The target was the HPr family phosphocarrier protein from Ligaoa zhengdingensis.

Target sequence: MKQKSIVLEAPCDIYNSRARDLHYAIQESGGEVFIEKLSSHKSCRGTHLLPILSLGIEKGDQIRLSTSDGHTDLPDLVRVLYQ

Starting nanobody, numbered sequentially along the chain: EVQLQESGGGLVQAGGSLRLSCAASGSISRYFELGWYRQAPGKQREVVAVIIKGGGKAYVDSVKGRFTISRDNAKNTVYLQMNSLKPEDTAVYYCNVVLGRSGSGDEWGKGTLVTVSS

Folding the sequences together gives this model.
Amino acid sequence: MKQKSIVLEAPCDIYNSRARDLHYAIQESGGEVFIEKLSSHKSCRGTHLLPILSLGIEKGDQIRLSTSDGHTDLPDLVRVLYQ
Amino acid sequence: EVQLQESGGGLVQAGGSLRLSCAASGSISRYFELGWYRQAPGKQREVVAVIIKGGGKAYVDSVKGRFTISRDNAKNTVYLQMNSLKPEDTAVYYCNVVLGRSGSGDEWGKGTLVTVSS
């Protein structure tokens, strides 16, 4: 199974409601999605909200979203971050 | 809806550069997302790069630092500058626009072939 990943500059701080929105979108995808803050090399699974908050992602941070699930559309997750 | 026509594909040696253009038949400024996707023979179509209304960009990991997506709203054109090309970049490249934030209202071009020889 091919690993897919997308890299972007965070358009917002990923706290509170934005972290929740990302978490819910990942849950709805049904796939395994990992979120990484590149400067710290910290990553987590997006299936749990508290780990996402713990990454401490601020606007402008470089982040990576990854999945090995062929049906997870990474651009959909990127769009969630642009509210 | 808009019609999309890609151009700029062709044969290039590894390490070379190409610039893809996608001309739209109407305004692209109202679309939430513009993107480039590619499909290699026998593989699923995959995202290469997207540009979001407001200027944010995202790239697949394998092209980050080598490819640059851009747009010219006055010319209704989206571009993909591809540098340091590798044989694994060989694919048909498709332009895509997405009207809504939910992913609704998308349109696709017919594709342009990029072949990178070793």
């Amino acid at each position: 199974m091919k690993q897919k990943s997308i890299v972007l500059e965070a358009p917002c701080d990923i706290y509170n409601s934005r972290a929740r929105d990302l978490h819910y979108a990942i849950q709805e995808s049904g796939g395994e999605v990992f979120i990484e803050k590149l400067s710290s090399h910290k990553s987590c699974r997006g299936t749990h909200l508290l780990p996402i908050l713990s990454l401490g992602i601020e606007k402008g941070d470089q982040i990576r979203l990854s999945t090995s699930d062929g049906h997870t559309d990474l651009p959909d997750l990127v769009r969630v971050l642009y509210q | 809806e808009v019609q999309l026509q890609e151009s700029g594909g062709g044969l290039v040696q590894a390490g070379g550069s190409l610039r893809l253009s996608c001309a739209a038949s109407g305004s692209i400024s109202r679309y939430f997302e513009l993107g480039w996707y590619r499909q290699a023979p026998g593989k699923q179509r995959e995202v290469v790069a997207v540009i979001i209304k407001g200027g944010g960009k995202a790239y697949v990991d394998s092209v980050k630092g080598r490819f640059t997506i851009s747009r010219d709203n006055a010319k209704n054109t989206v571009y993909l500058q591809m540098n340091s090309l590798k044989p694994e970049d060989t694919a048909v490249y498709y332009c895509n626009v997405v009207l809504g934030r939910s992913g609704s209202g998308d349109e696709w071009g017919k594709g342009t072939l990029v072949t990178v020889s070793s």

Every structure and outcome described here was computed, and none was measured.

The first candidate put glutamate in place of the nanobody's Gly56 and valine in place of Tyr59, both in CDR2. It ranked far lower than the starting design, which remained the baseline. Gly56 had grazed the target's Tyr82, while Tyr59 had made a backbone-to-backbone hydrogen bond with the target's Val7. The candidate had no reliable pose, and neither mutation could be blamed individually.

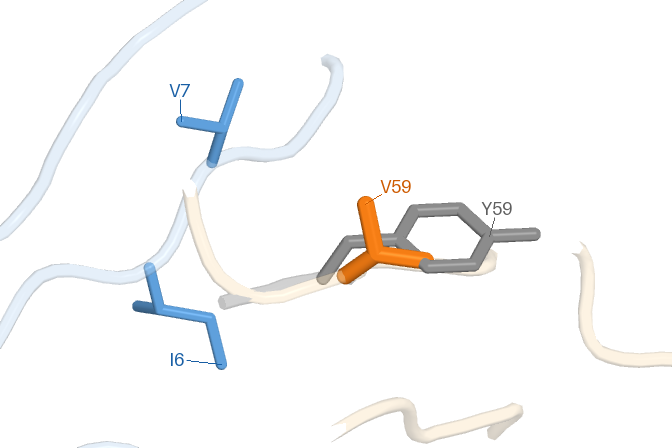
Valine in place of Tyr59, overlaid on the earlier pose near Ile6 and Val7, with the old side chain gray, the new one orange and target residues blue. In every panel, a dashed line is a polar contact in that particular model; the description keeps to bonds found in a majority of the models.

Leucine in place of Ile52 in CDR2, with glutamine in place of Gly103 in CDR3, ranked far lower. Ile52 had rested against the target's Tyr82, and Gly103 had only brushed its Arg79. Although leucine is as hydrophobic as isoleucine, the pair left the binding position uncertain.

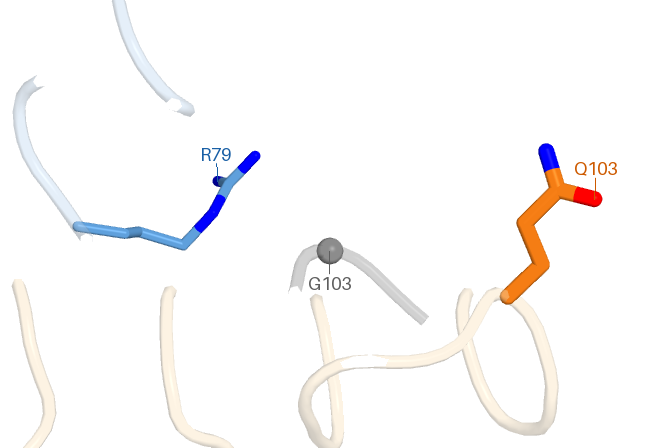
Glutamine in place of Gly103, overlaid on the earlier pose beside the target's Arg79.

With threonine in place of Val98 and serine in place of Gly103, the next candidate was predicted to bind much more weakly. Both CDR3 positions had lain at the fringe of the target's Arg79. Each mutation added a hydroxyl, but no dependable pose emerged to show its effect.

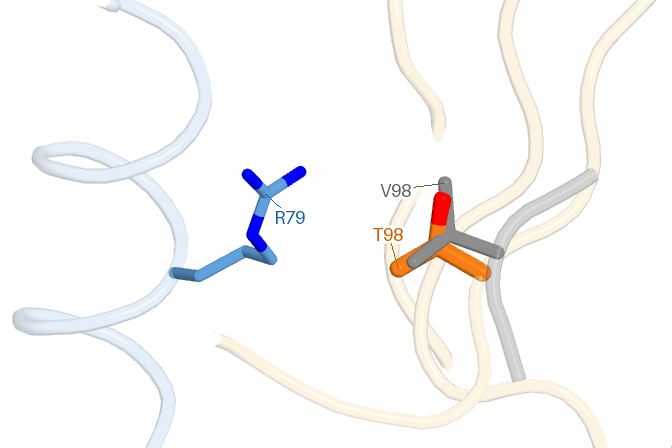
Threonine in place of Val98, with the target's Arg79.

Tyrosine in place of Gly103, on its own, ranked far lower. Glancing contact with the target's Arg79 gave way to an unresolved pose. Since glutamine and serine here had also accompanied large drops, the loop may have needed glycine's small size or backbone freedom.

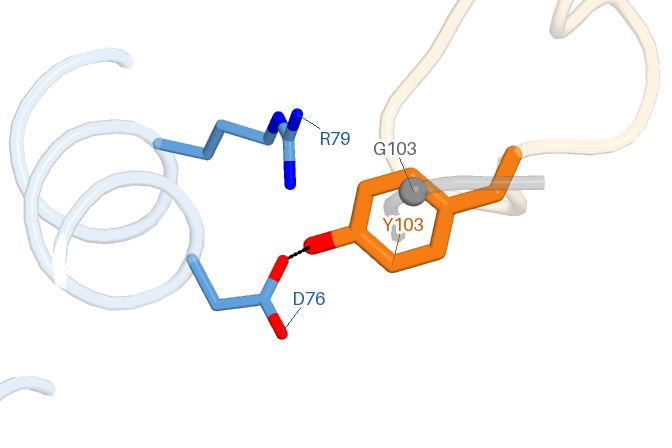
Tyrosine in place of Gly103, with the target's Asp76 and Arg79.

Valine in place of Ile52 and glutamate in place of Val98 gave a much lower ranking. The former shortened a side chain lying on the target's Tyr82, and the latter put a negative charge near its Arg79. Opposite charges can pair, but this candidate could not be placed with confidence.

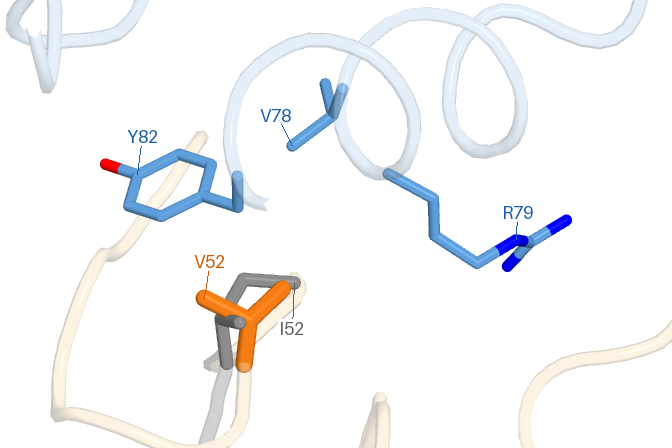
Valine in place of Ile52, with the target's Val78, Arg79 and Tyr82.

Phenylalanine in place of Tyr59, together with proline in place of Val98, ranked lower. Phe59 kept the backbone bond to the target's Val7, and Pro98 settled against its Pro75. However, the nanobody's Asp61 lost its packing on the target's Ser5, and its Arg101 came close to the target's Arg79. Repulsion between these positive charges may have contributed.

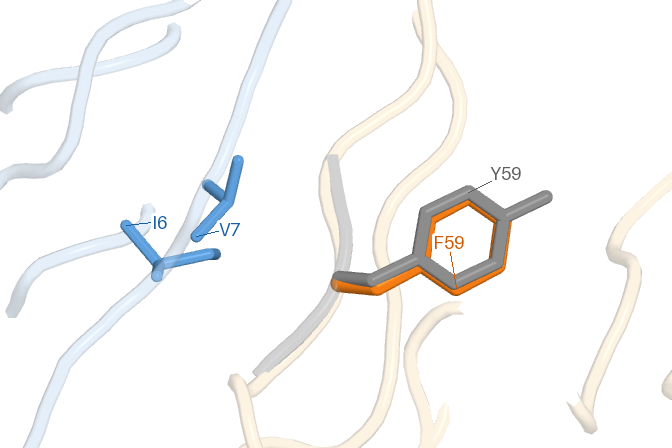
Phenylalanine in place of Tyr59, with the target's Ile6 and Val7.

Lysine in place of Phe32, in CDR1, was predicted to bind more weakly. The phenyl ring had lain against the target's Arg79 and Tyr82, whereas lysine scarcely reached Arg79. New contacts elsewhere, including a salt bridge from the nanobody's Arg101 to the target's Asp76, did not compensate. A flexible cation was probably a poor substitute for a flat ring beside arginine.

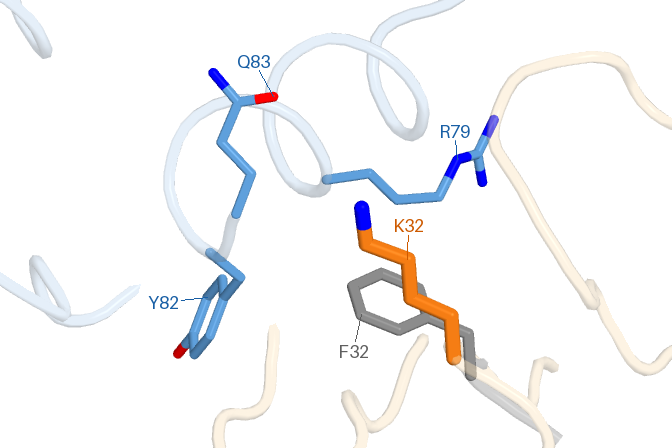
Lysine in place of Phe32, with the target's Arg79, Tyr82 and Gln83.

A candidate with phenylalanine in place of Ile52 and glycine in place of Ser102 ranked lower. Phe52 reached the target's Val78 as well as Tyr82, but the nanobody's Ala58 lost Val78. In CDR3, Gly102 gave up serine's faint contact with the target's Arg79. The two effects could not be separated.

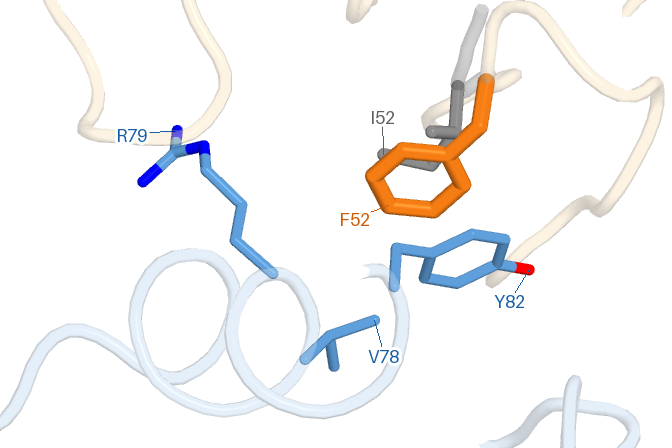
Phenylalanine in place of Ile52, with the target's Val78, Arg79 and Tyr82.

Methionine in place of Ile52 ranked higher and became the baseline. Like isoleucine, it leaned on the target's Tyr82, while the nanobody's Ala58 lost touch with the target's Val78. These contacts did not explain the gain, although a flexible, unbranched side chain may have fitted the aromatic ring better.

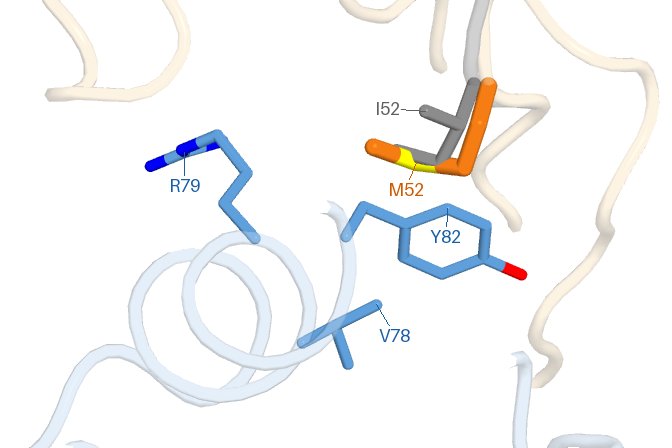
Methionine in place of Ile52, with the target's Val78, Arg79 and Tyr82.

Glutamine in place of Glu33 in CDR1, combined with isoleucine in place of Tyr59, was predicted to bind more tightly, and both were carried forward. Glu33 had formed a salt bridge with the target's Arg79. Neutral Gln33 hydrogen-bonded to that arginine and to the backbone of the target's Pro75, as an amide can both accept and donate.

Ile59 preserved the backbone bond to the target's Val7. The nanobody's Tyr37 and Val50 gained packing on Pro75, and its Ala58 returned to the target's Val78. Either mutation could have driven the gain, but the salt bridge was evidently dispensable.

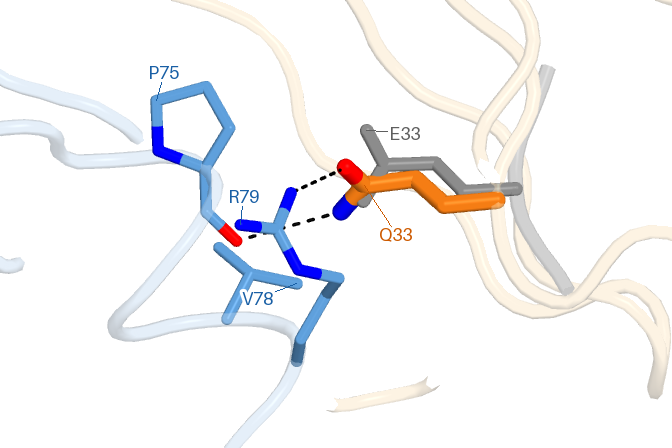
Glutamine in place of Glu33, with the target's Pro75, Val78 and Arg79.

Methionine in place of Gln33 ranked about level with the baseline and was not kept. It traded glutamine's hydrogen bonds for packing on the target's Pro75 while still lying against Arg79. The CDR3 backbone gained hydrogen bonds to the target's Arg79 and Gln83, and some packing elsewhere disappeared. Polar and nonpolar side chains of similar length seemed comparably suitable here.

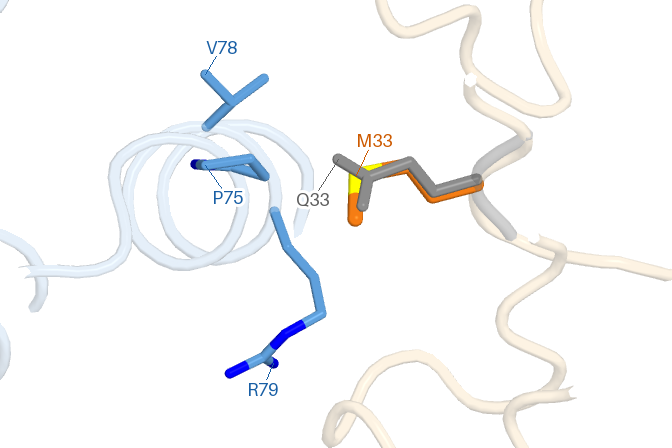
Methionine in place of Gln33, with the target's Pro75, Val78 and Arg79.

Methionine in place of Gln33, now with tyrosine in place of Arg101, left the ranking essentially unchanged, so the baseline stood. Met33 again lay against the target's Pro75 and Arg79. Tyr101 reproduced both arginine's backbone hydrogen bond to Arg79 and its packing on the target's Gln83, suggesting that this position did not require a positive charge.

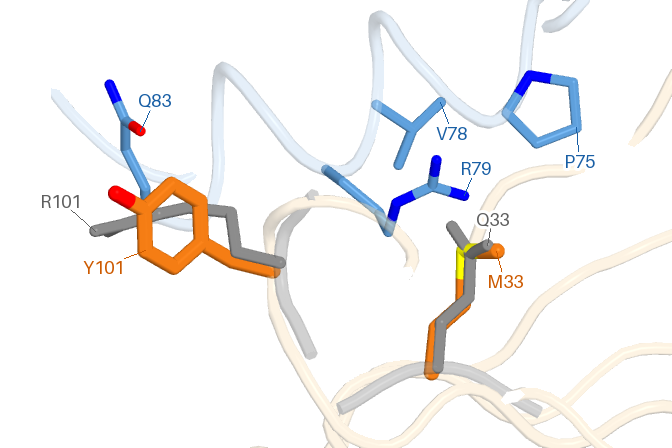
Tyrosine in place of Arg101 and methionine in place of Gln33, with the target's Pro75, Val78, Arg79 and Gln83.

Phenylalanine in place of Met52 ranked lower. The ring retained methionine's contacts with the target's Arg79 and Tyr82 and added Val78. However, the nanobody's Gln33 and Tyr37 lost the target's Pro75, with Tyr37 moving to Asp73, and its Ala58 left the target's Ile6. The rigid ring may have nudged its neighbors aside, consistent with the earlier Phe52 candidate.

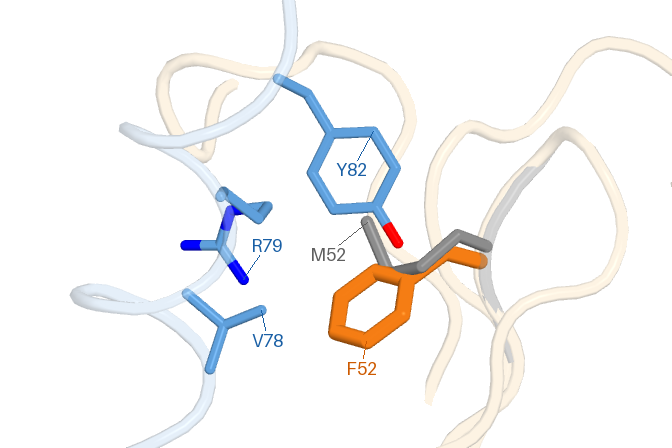
Phenylalanine in place of Met52, with the target's Val78, Arg79 and Tyr82.

Much weaker binding was predicted for tyrosine in place of Lys57, in CDR2, with aspartate in place of Arg101. Lys57 had skimmed the target's Val7, Leu8, Glu9 and Tyr82, while Arg101 had engaged its Arg79 and Gln83. No trustworthy pose remained. Because tyrosine had been tolerated at 101, loss of that arginine alone seemed an unlikely cause.

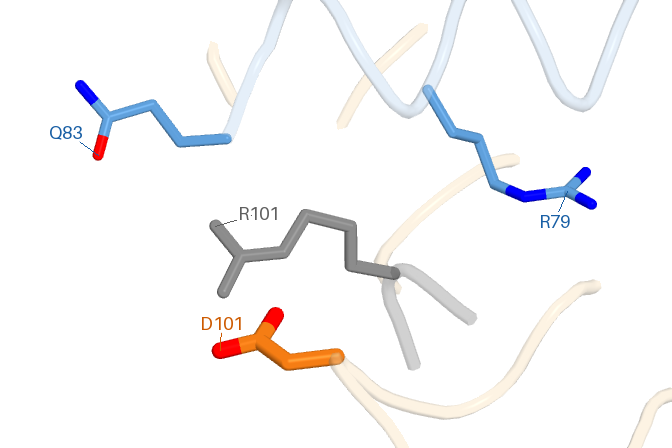
Aspartate in place of Arg101, overlaid on the earlier pose near the target's Arg79 and Gln83.

Tyrosine in place of Phe32 and lysine in place of Gly56 ranked far lower. Phe32 had covered the target's Arg79 and Tyr82, with Gly56 at the edge of Tyr82, but this candidate found no convincing pose. Both replacements of Gly56 had accompanied large drops, although neither was tested alone.

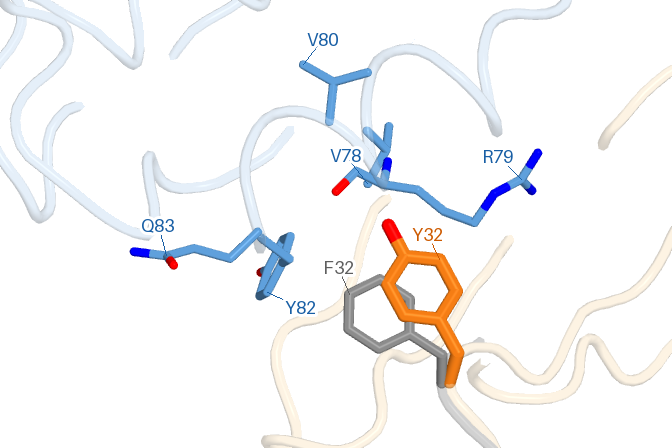
Tyrosine in place of Phe32, overlaid on the earlier pose near the target's Val78, Arg79, Val80, Tyr82 and Gln83.

Isoleucine in place of Ala58 in CDR2, with glutamine in place of Asp106 in CDR3, ranked higher and became the baseline. Ala58 had touched the target's Ile6 and Val78, whereas the larger Ile58 spanned Ile6 and Tyr82. Position 106 made no lasting target contact before or after. Better hydrophobic filling at 58 was therefore plausible, though not isolated.

Elsewhere, the nanobody's Arg101 gained a hydrogen bond to the backbone of the target's Val80. Its Tyr37 shifted from the target's Pro75 to Asp73, and its Gln33 lost the bond to Pro75. Those two changes had also occurred with phenylalanine in place of Met52, so they alone did not determine the outcome.

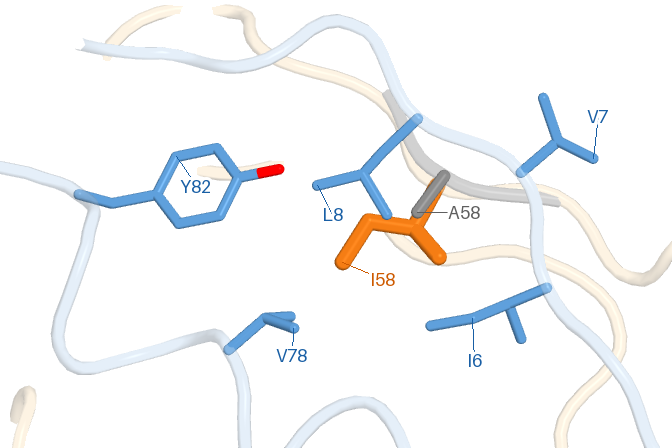
Isoleucine in place of Ala58, with the target's Ile6, Val7, Leu8, Val78 and Tyr82.

That candidate was the best overall. Carrying Gln33, Met52, Ile58, Ile59 and Gln106, it ranked far higher than the start and had a confidently predicted interface.

Final nanobody: EVQLQESGGGLVQAGGSLRLSCAASGSISRYFQLGWYRQAPGKQREVVAVIMKGGGKIIVDSVKGRFTISRDNAKNTVYLQMNSLKPEDTAVYYCNVVLGRSGSGQEWGKGTLVTVSS

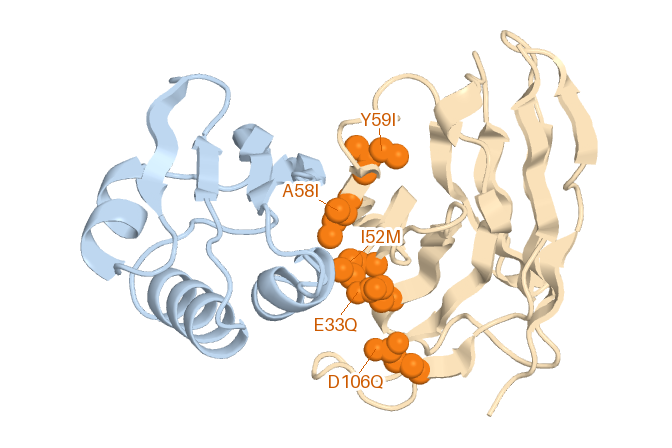
The final complex, with the target pale blue, the nanobody pale orange and side chains that differ from the start as orange spheres.

Overall, the predictions favored hydrophobic cover for the target's Tyr82, supplied by aromatic Phe32, flexible Met52 and Ile58, which also reached the target's Ile6. Beside the target's Arg79, a neutral glutamine or methionine at nanobody position 33 sufficed. Position 101 accepted arginine or tyrosine near the target's C-terminus.

Along the target's strand, the favored design paired the backbones of Ile59 and Asp61 with Val7 and Ser5, and Asp61's carboxylate with the target's Arg64. Framework residues Tyr37 and Val47 met the target's Asp73 and Pro75, although these two positions and Asp61 were never varied.

The predictions argued against lysine at nanobody position 32, phenylalanine at 52 and tyrosine at 103. Less certainly, because the evidence came from paired mutations, they favored keeping Gly56 and Val98 and avoiding even smaller replacements for Gly103.